# Side-chain replacements in a minibinder against a Bacillus haynesii integrase

The target is a site-specific integrase from Bacillus haynesii, possibly a single domain of it.

Target sequence: MLKTKKFLGRRATDQEIKILLSLLDLTDFVQLRDATALLLMYKTGMRVGMLANLKEEHIDFNGELLRLTGEIVKNREPLLLPFDETLAQLLSVLVNKNDEIRRTYKKDNKFVFLTKYGNQIATGPSNNNIQKRLNRYAREYGLRI

Starting minibinder sequence: QEKTIFDFLEEKYPKSNPLFKAIIVAFKGGDPKKNKKVKLKFIEKMEEEFGDDEEFQELYKKFLKEIQ

Predicted starting complex, target first:
Amino acid sequence: MLKTKKFLGRRATDQEIKILLSLLDLTDFVQLRDATALLLMYKTGMRVGMLANLKEEHIDFNGELLRLTGEIVKNREPLLLPFDETLAQLLSVLVNKNDEIRRTYKKDNKFVFLTKYGNQIATGPSNNNIQKRLNRYAREYGLRI
Amino acid sequence: QEKTIFDFLEEKYPKSNPLFKAIIVAFKGGDPKKNKKVKLKFIEKMEEEFGDDEEFQELYKKFLKEIQ
């Protein structure tokens, strides 16, 4: 049952995220990528534009944080964004799957969020397929993202 | 070429947790040292269910040697 009340101003809850993860086939690359993107944006507030520029070098799995430095922050101060075990697992799974995709399509980039053909995702104003997909999940399953 | 702890888990782990299934499938291949902290924490979680299994313990010890 979907409940939307404008005056409540709600964000996705941990339960809604758990439900979404249980409904997606995380062995399917596109669904895994979308689940990871959703959880990353939910946990860190990162916008889809920054997601597109995220590289494997930004993930410190040992320190359990994202180290956003250099070009991705466009000469602003570095951001250190901790992540929890669930997000660490999704990121780890995604980067392993990315290695398979890049080998298949002979790509040499290190972006974390790829199309199914191994290219950086598009997040421009007129070409933001990942945001469109996330909005679709939200409507279908009653999630606020 | 040799059976890994993740090959064991793919064979034995039930389908009750979609995230754990995706982790097992993803970690079967590739560089054992990549994301080793995440892999270790996951195996420690699986030890709760499979810790009494002798093959699990043998493959776990083998994994620990690989990531040194």

All structures and binding effects described here are predicted by computation, and none has been measured in a laboratory.

Design 1 changes Leu19 to Met in the binder's second helix, where the leucine rests against the target's Leu26 and Leu90. The replacement is predicted to be damaging, and the starting design remains the running best. The variant has no reliably modelled position on the target. Methionine is also hydrophobic, but its flexible, unbranched chain may fit these leucines less snugly.

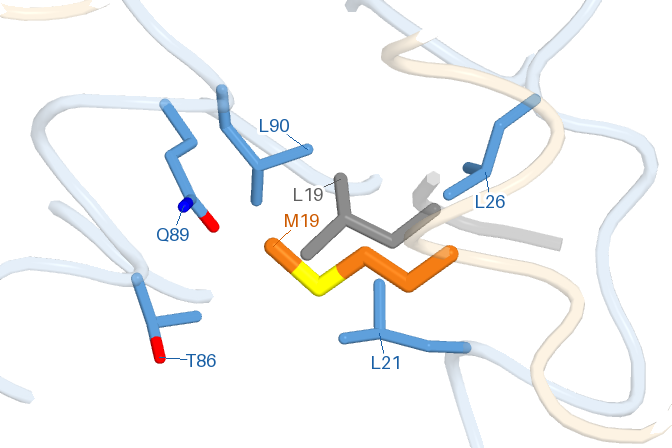
Leu19 to Met near the target's Leu26, Gln89 and Leu90, with the old side chain in gray, the new one in orange and target residues in blue. Throughout, dashed lines are the polar contacts of just the one model drawn; the text follows the consensus of the predictions, so the two can differ.

Design 2 changes Ala22 to Ser, one turn along the same helix, where the alanine's methyl group meets the target's Leu26. Predicted affinity decreases, so alanine stays. The model cannot place this binder with confidence. A hydroxyl beside a leucine probably gives up contact with water without finding a hydrogen-bond partner in return.

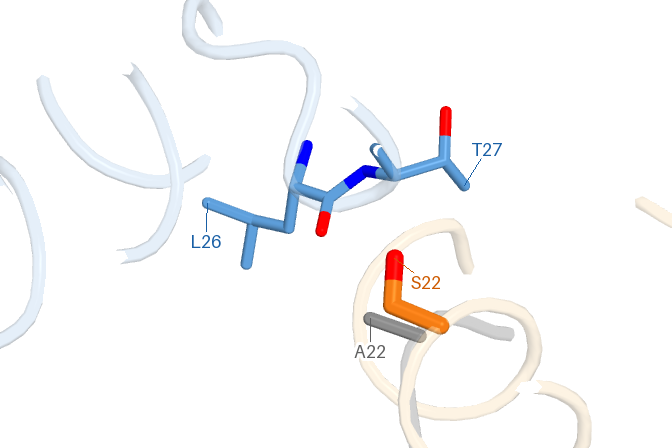
Ala22 to Ser beside the target's Leu26 and Thr27.

Design 3 changes Ile23 to Tyr, at a second-helix position that lies against the target's Gln89 and Val93. This is predicted to be damaging and is dropped. No dependable complex emerges, plausibly because a long, rigid ring cannot fit where the compact isoleucine meets the target's helix.

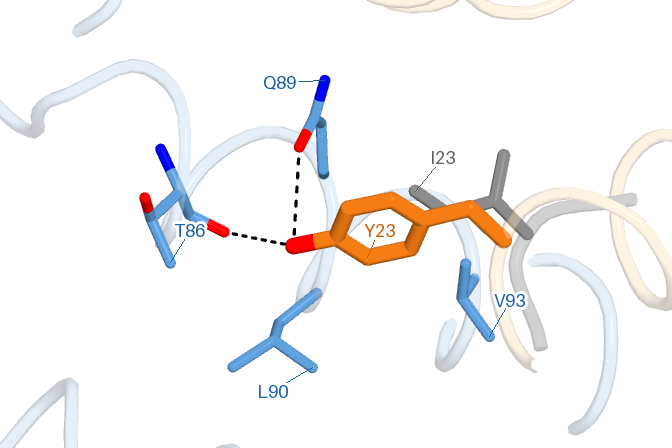
Ile23 to Tyr with the target's Gln89, Leu90 and Val93.

Design 4 changes the binder's Ala26 to Leu. The alanine, also in the second helix, touches the target's Val93. Predicted affinity falls, and the running best is unchanged. The variant's placement is uncertain. More hydrophobic surface helps only where there is room for it, and leucine may hold the helices apart.

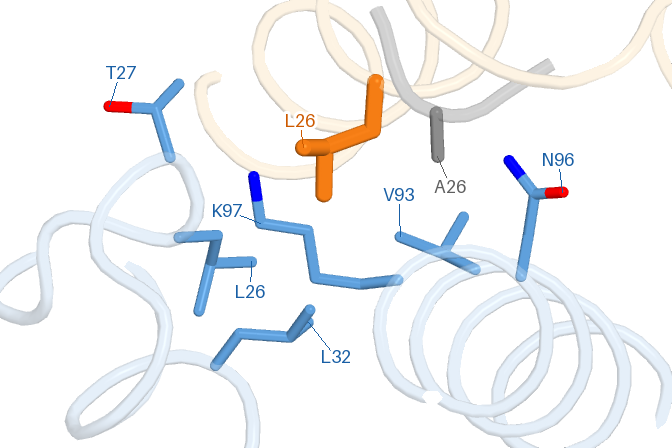
Ala26 to Leu among the target's Leu26, Leu32, Val93 and Asn96.

Design 5 changes Ala26 to Pro, at the same contact with the target's Val93. The replacement is predicted to be damaging and is not kept. The model settles on no binding arrangement. Proline lacks the backbone NH that a helix uses for hydrogen bonding, so it probably distorts this part of the binder.

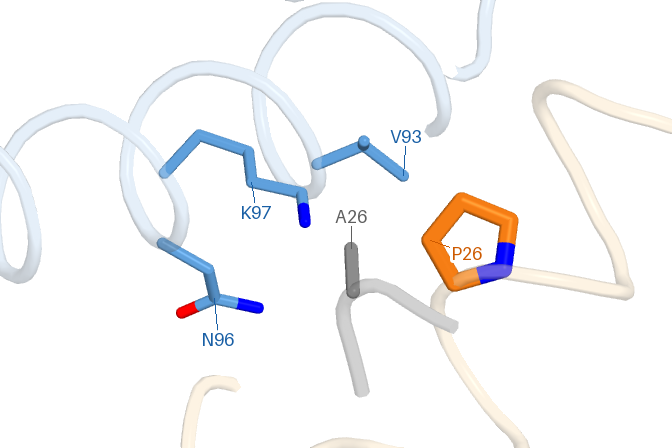
Ala26 to Pro near the target's Val93, Asn96 and Lys97.

Design 6 changes Ala26 to Asn, putting a polar amide in place of the methyl group that touches the target's Val93. Predicted affinity decreases, and the starting design stands. There is no trustworthy complex to inspect. Asparagine may be too bulky here, as leucine seems to be, and it is also less suited to a helix than alanine.

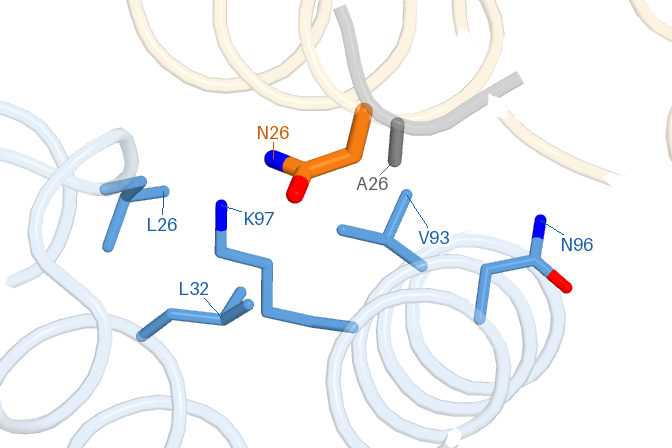
Ala26 to Asn with the target's Leu32, Val93, Asn96 and Lys97.

Design 7 changes Lys41 to Arg in the binder's third helix, where the lysine forms a salt bridge with the target's Glu64. The replacement is predicted to be tolerated, with no clear gain, and is not carried forward. Arginine keeps that bridge and also reaches Glu85, while the binder's Asn35 gains a hydrogen bond to the backbone of the target's Ser92. Exposed salt bridges compete with water, which may be why the extra pairing adds so little.

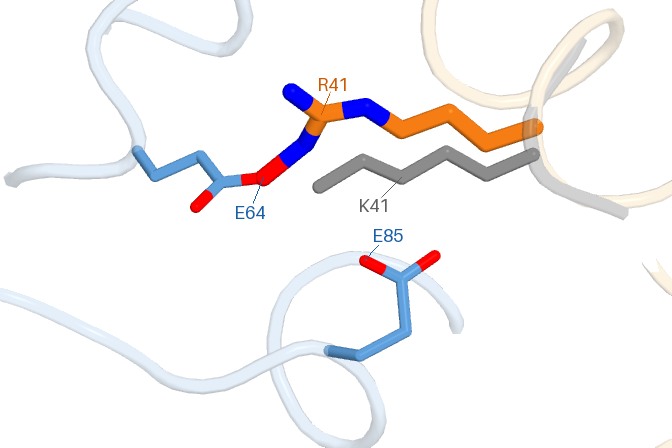
Lys41 to Arg with the target's Glu64 and Glu85.

Design 8 changes Asn35 to Arg in the loop before the binder's third helix. The asparagine lies against the target's Phe61 and Ser92 and hydrogen-bonds to the serine. Predicted affinity drops, so the replacement is discarded. The binder is no longer placed convincingly, and a long, charged side chain may simply crowd this spot.

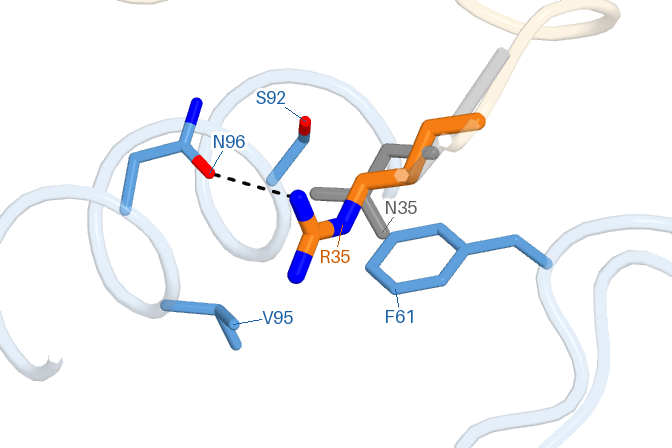
Asn35 to Arg near the target's Phe61, Ser92 and Val95.

Design 9 changes Val38 to Thr. This third-helix valine nestles among the target's Phe61, Ala88, Gln89 and Ser92. The change is predicted to be damaging, and valine is retained. How the variant would sit is unresolved. Threonine has nearly the same shape but swaps a methyl for a hydroxyl, which suggests that this enclosed site needs a nonpolar occupant.

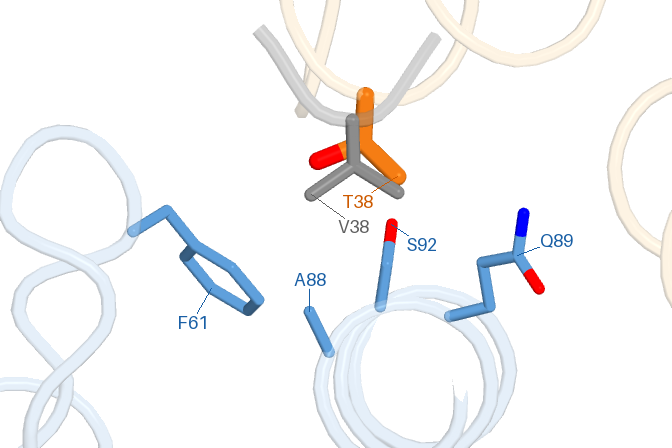
Val38 to Thr among the target's Phe61, Ala88, Gln89 and Ser92.

Design 10 changes Lys39 to Arg, at a third-helix position that only grazes the target's Asn96. Predicted affinity increases, and this design becomes the running best. Arginine makes similarly faint contact with Asn96, and the binder's Asn35 loses its hydrogen bond to the target's Ser92. These contacts do not explain the gain.

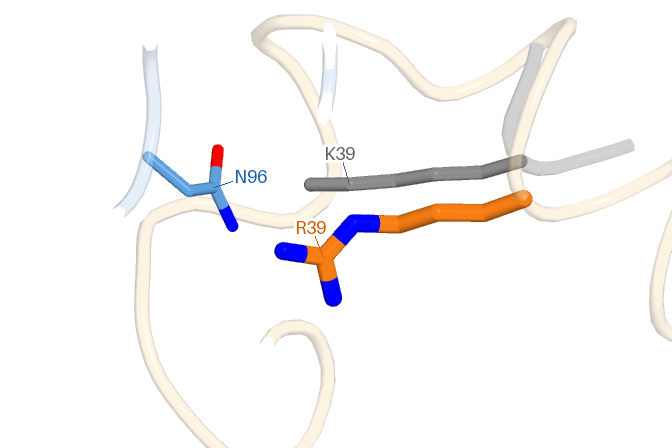
Lys39 to Arg beside the target's Asn96.

Design 11 changes Phe42 to Leu on the running best, which now carries Arg39. The phenylalanine, in the third helix, just brushes the target's Gln89. The replacement is predicted to be severely damaging and is dropped. No reliable complex is obtained. Such a marginal contact hardly accounts for the loss, so the ring may instead support the packing of the binder's own helices.

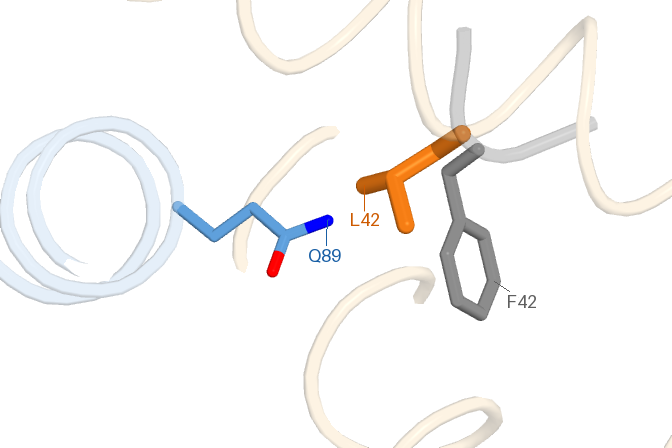
Phe42 to Leu near the target's Gln89, with the variant overlaid on the earlier design's pose.

Design 12 changes Ala26 to Ser, returning to the methyl group that rests on the target's Val93. This is predicted to be advantageous, and Ser26 joins Arg39 in the running best. Serine keeps the Val93 contact and adds a hydrogen bond to the target's Asn96, while the binder's Asn35 regains its bond to the target's Ser92. Serine seems small enough to fit where leucine and asparagine may not, and it keeps the backbone NH that proline lacks. Unlike the serine tried at position 22, it has an evident polar partner.

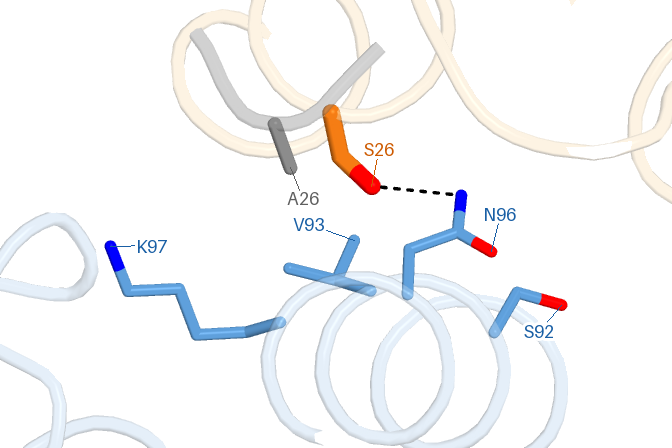
Ala26 to Ser with the target's Ser92, Val93 and Asn96.

Design 13 changes Ala22 to Phe. In the running best, this alanine makes only light contact with the target's Leu26 and Val93. Predicted affinity decreases sharply, and alanine stays. The variant finds no well-defined place on the target. Light contact need not mean spare room, and the ring probably demands more space than the gap offers.

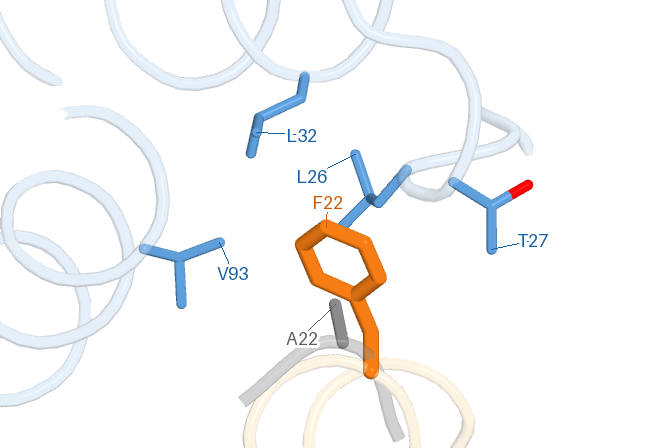
Ala22 to Phe near the target's Leu26, Thr27, Leu32 and Val93.

Design 14 changes Asn35 to Ala, where the loop asparagine touches the target's Phe61 and hydrogen-bonds to Ser92. Predicted affinity increases greatly, making this the running best, with Ser26 and Arg39 retained. Alanine keeps the Phe61 contact and gives up the hydrogen bond. Elsewhere, the binder's Pro18 gains contact with the target's Ser22, its Leu19 reaches Gln89, and the backbone of its Gly29 bonds to Asn96. The binder's Lys37 loses a backbone hydrogen bond with the target's Asn62 and its packing against Glu64. A smaller residue may let the second helix settle closer, a reading that also fits the predicted loss with arginine here.

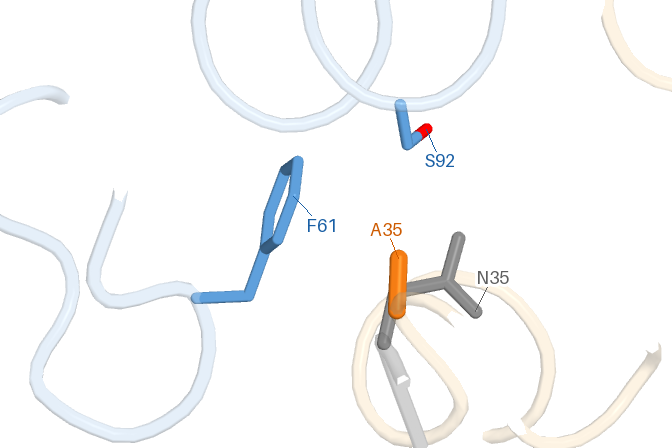
Asn35 to Ala beside the target's Phe61 and Ser92.

Design 15 changes the binder's Phe27 to Met, at a second-helix position where the ring covers the target's Ser92 and Val93. The replacement is predicted to be highly damaging, so the running best holds. The modelled complex is too uncertain to give contacts. A flexible methionine probably cannot reproduce the broad, rigid face that the ring lays on the target's helix.

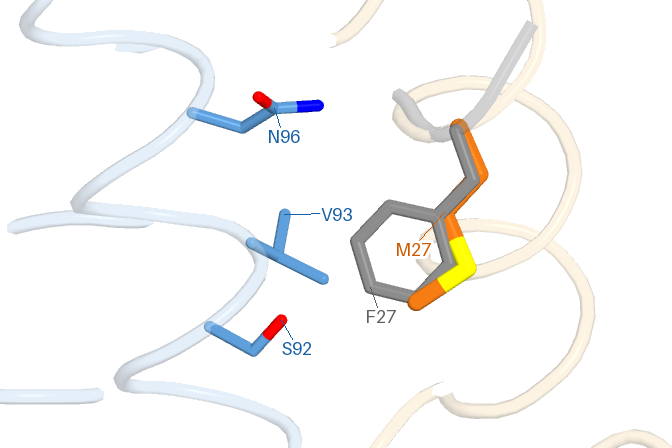
Phe27 to Met with the target's Ser92, Val93 and Asn96.

Design 16 changes Ala22 to Lys, where the alanine now sits against the target's Leu26. Predicted affinity falls steeply, and the replacement is set aside. The model offers no credible placement. Lysine brings both length and charge to a hydrophobic contact. Together with the serine and phenylalanine results, this suggests that position 22 must be both small and nonpolar.

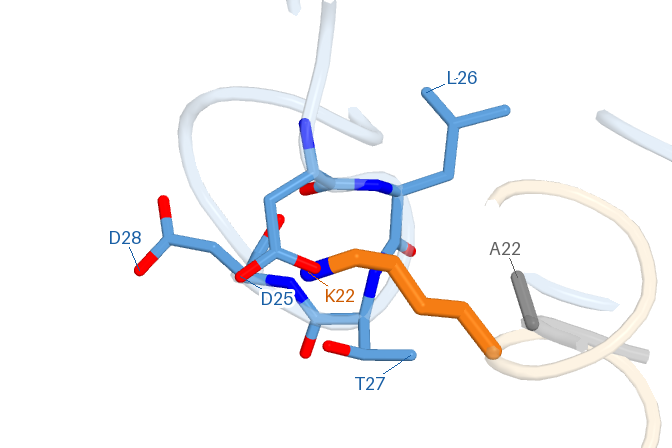
Ala22 to Lys near the target's Asp25, Leu26, Thr27 and Asp28, with the variant overlaid on the earlier design's pose.

Design 17 changes Lys61 to Glu in the binder's fourth helix, where the lysine has no lasting contact with the target. Predicted affinity is essentially unchanged, and the running best keeps its lysine. Glutamate does not engage the target either, so the charge reversal is probably too remote to matter.

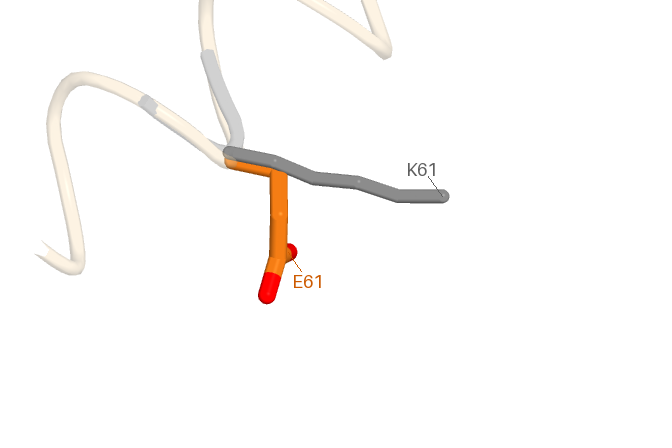
Lys61 to Glu, with no target residue close enough to be drawn.

Design 18 changes Ile43 to Leu, at a third-helix position with no persistent target contact. The replacement is predicted to be tolerated but offers no advantage, so it is not adopted. Leucine likewise stays clear of the target. A hydrogen bond that the binder's Arg39 makes to the target's Asn96 in the running best disappears, apparently at little cost. The similar size and hydrophobicity of the two side chains probably explain the neutral result.

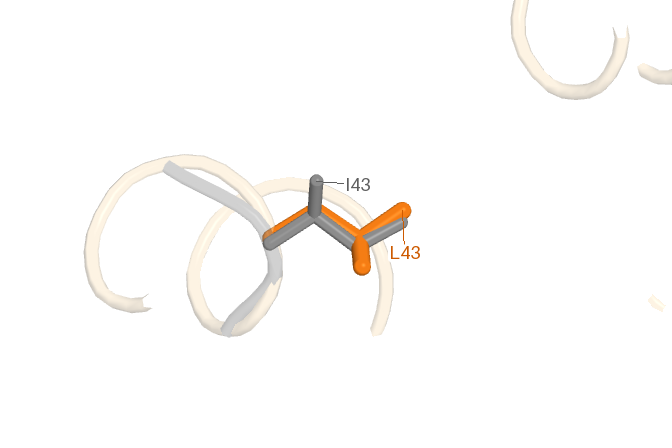
Ile43 to Leu, with no target residue near enough to be shown.

The best design overall is design 14, which combines Lys39 to Arg, Ala26 to Ser and Asn35 to Ala. Its predicted affinity is far higher than that of the starting design, and its interface is modelled with confidence.

Final minibinder sequence: QEKTIFDFLEEKYPKSNPLFKAIIVSFKGGDPKKAKKVRLKFIEKMEEEFGDDEEFQELYKKFLKEIQ

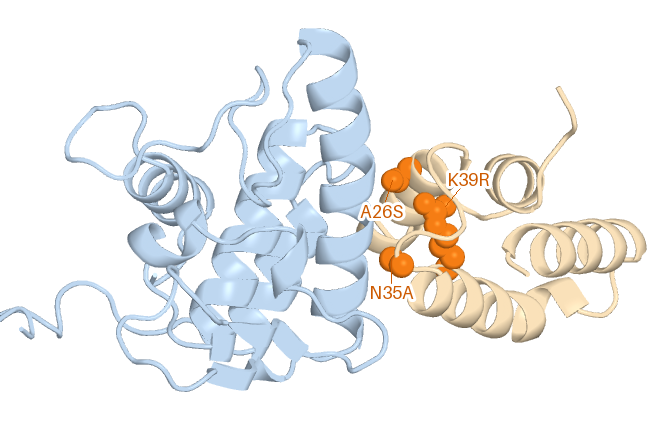
The whole final complex, with the target in pale blue, the binder in pale orange and the side chains that differ from the start as orange spheres.

Against this target, the predictions favor a close, largely nonpolar fit along the helix bearing Gln89, Ser92 and Val93, and against the nearby Leu26 and Phe61. On the binder, this means branched hydrophobic side chains at Leu19, Ile23 and Val38 and an aromatic ring at Phe27. Phe42 is also worth keeping, although it scarcely reaches the target. Small residues are favored at binder positions 22, 26 and 35: alanine at 22 and 35, and at 26 a serine that can hydrogen-bond to the target's Asn96.

Polar contacts surround this core. The binder's Arg39, preferred over lysine, and the backbone of its Gly29 also bond to the target's Asn96. A positive side chain at binder position 41, lysine or arginine, pairs with the target's Glu64. The binder's Lys37 also pairs with Glu64, and its Lys34 with Glu56 and Asp99, though neither lysine is tested by replacement.

The predictions argue against bulk at binder positions 22, 23, 26 and 35, proline at 26, a hydroxyl at 22 or 38, and methionine in place of Leu19 or Phe27. They show no clear benefit from an extra salt bridge at position 41 or from the replacements tried away from the interface. Where the surfaces meet closely, they favor a side chain that fits, even at the price of a hydrogen bond.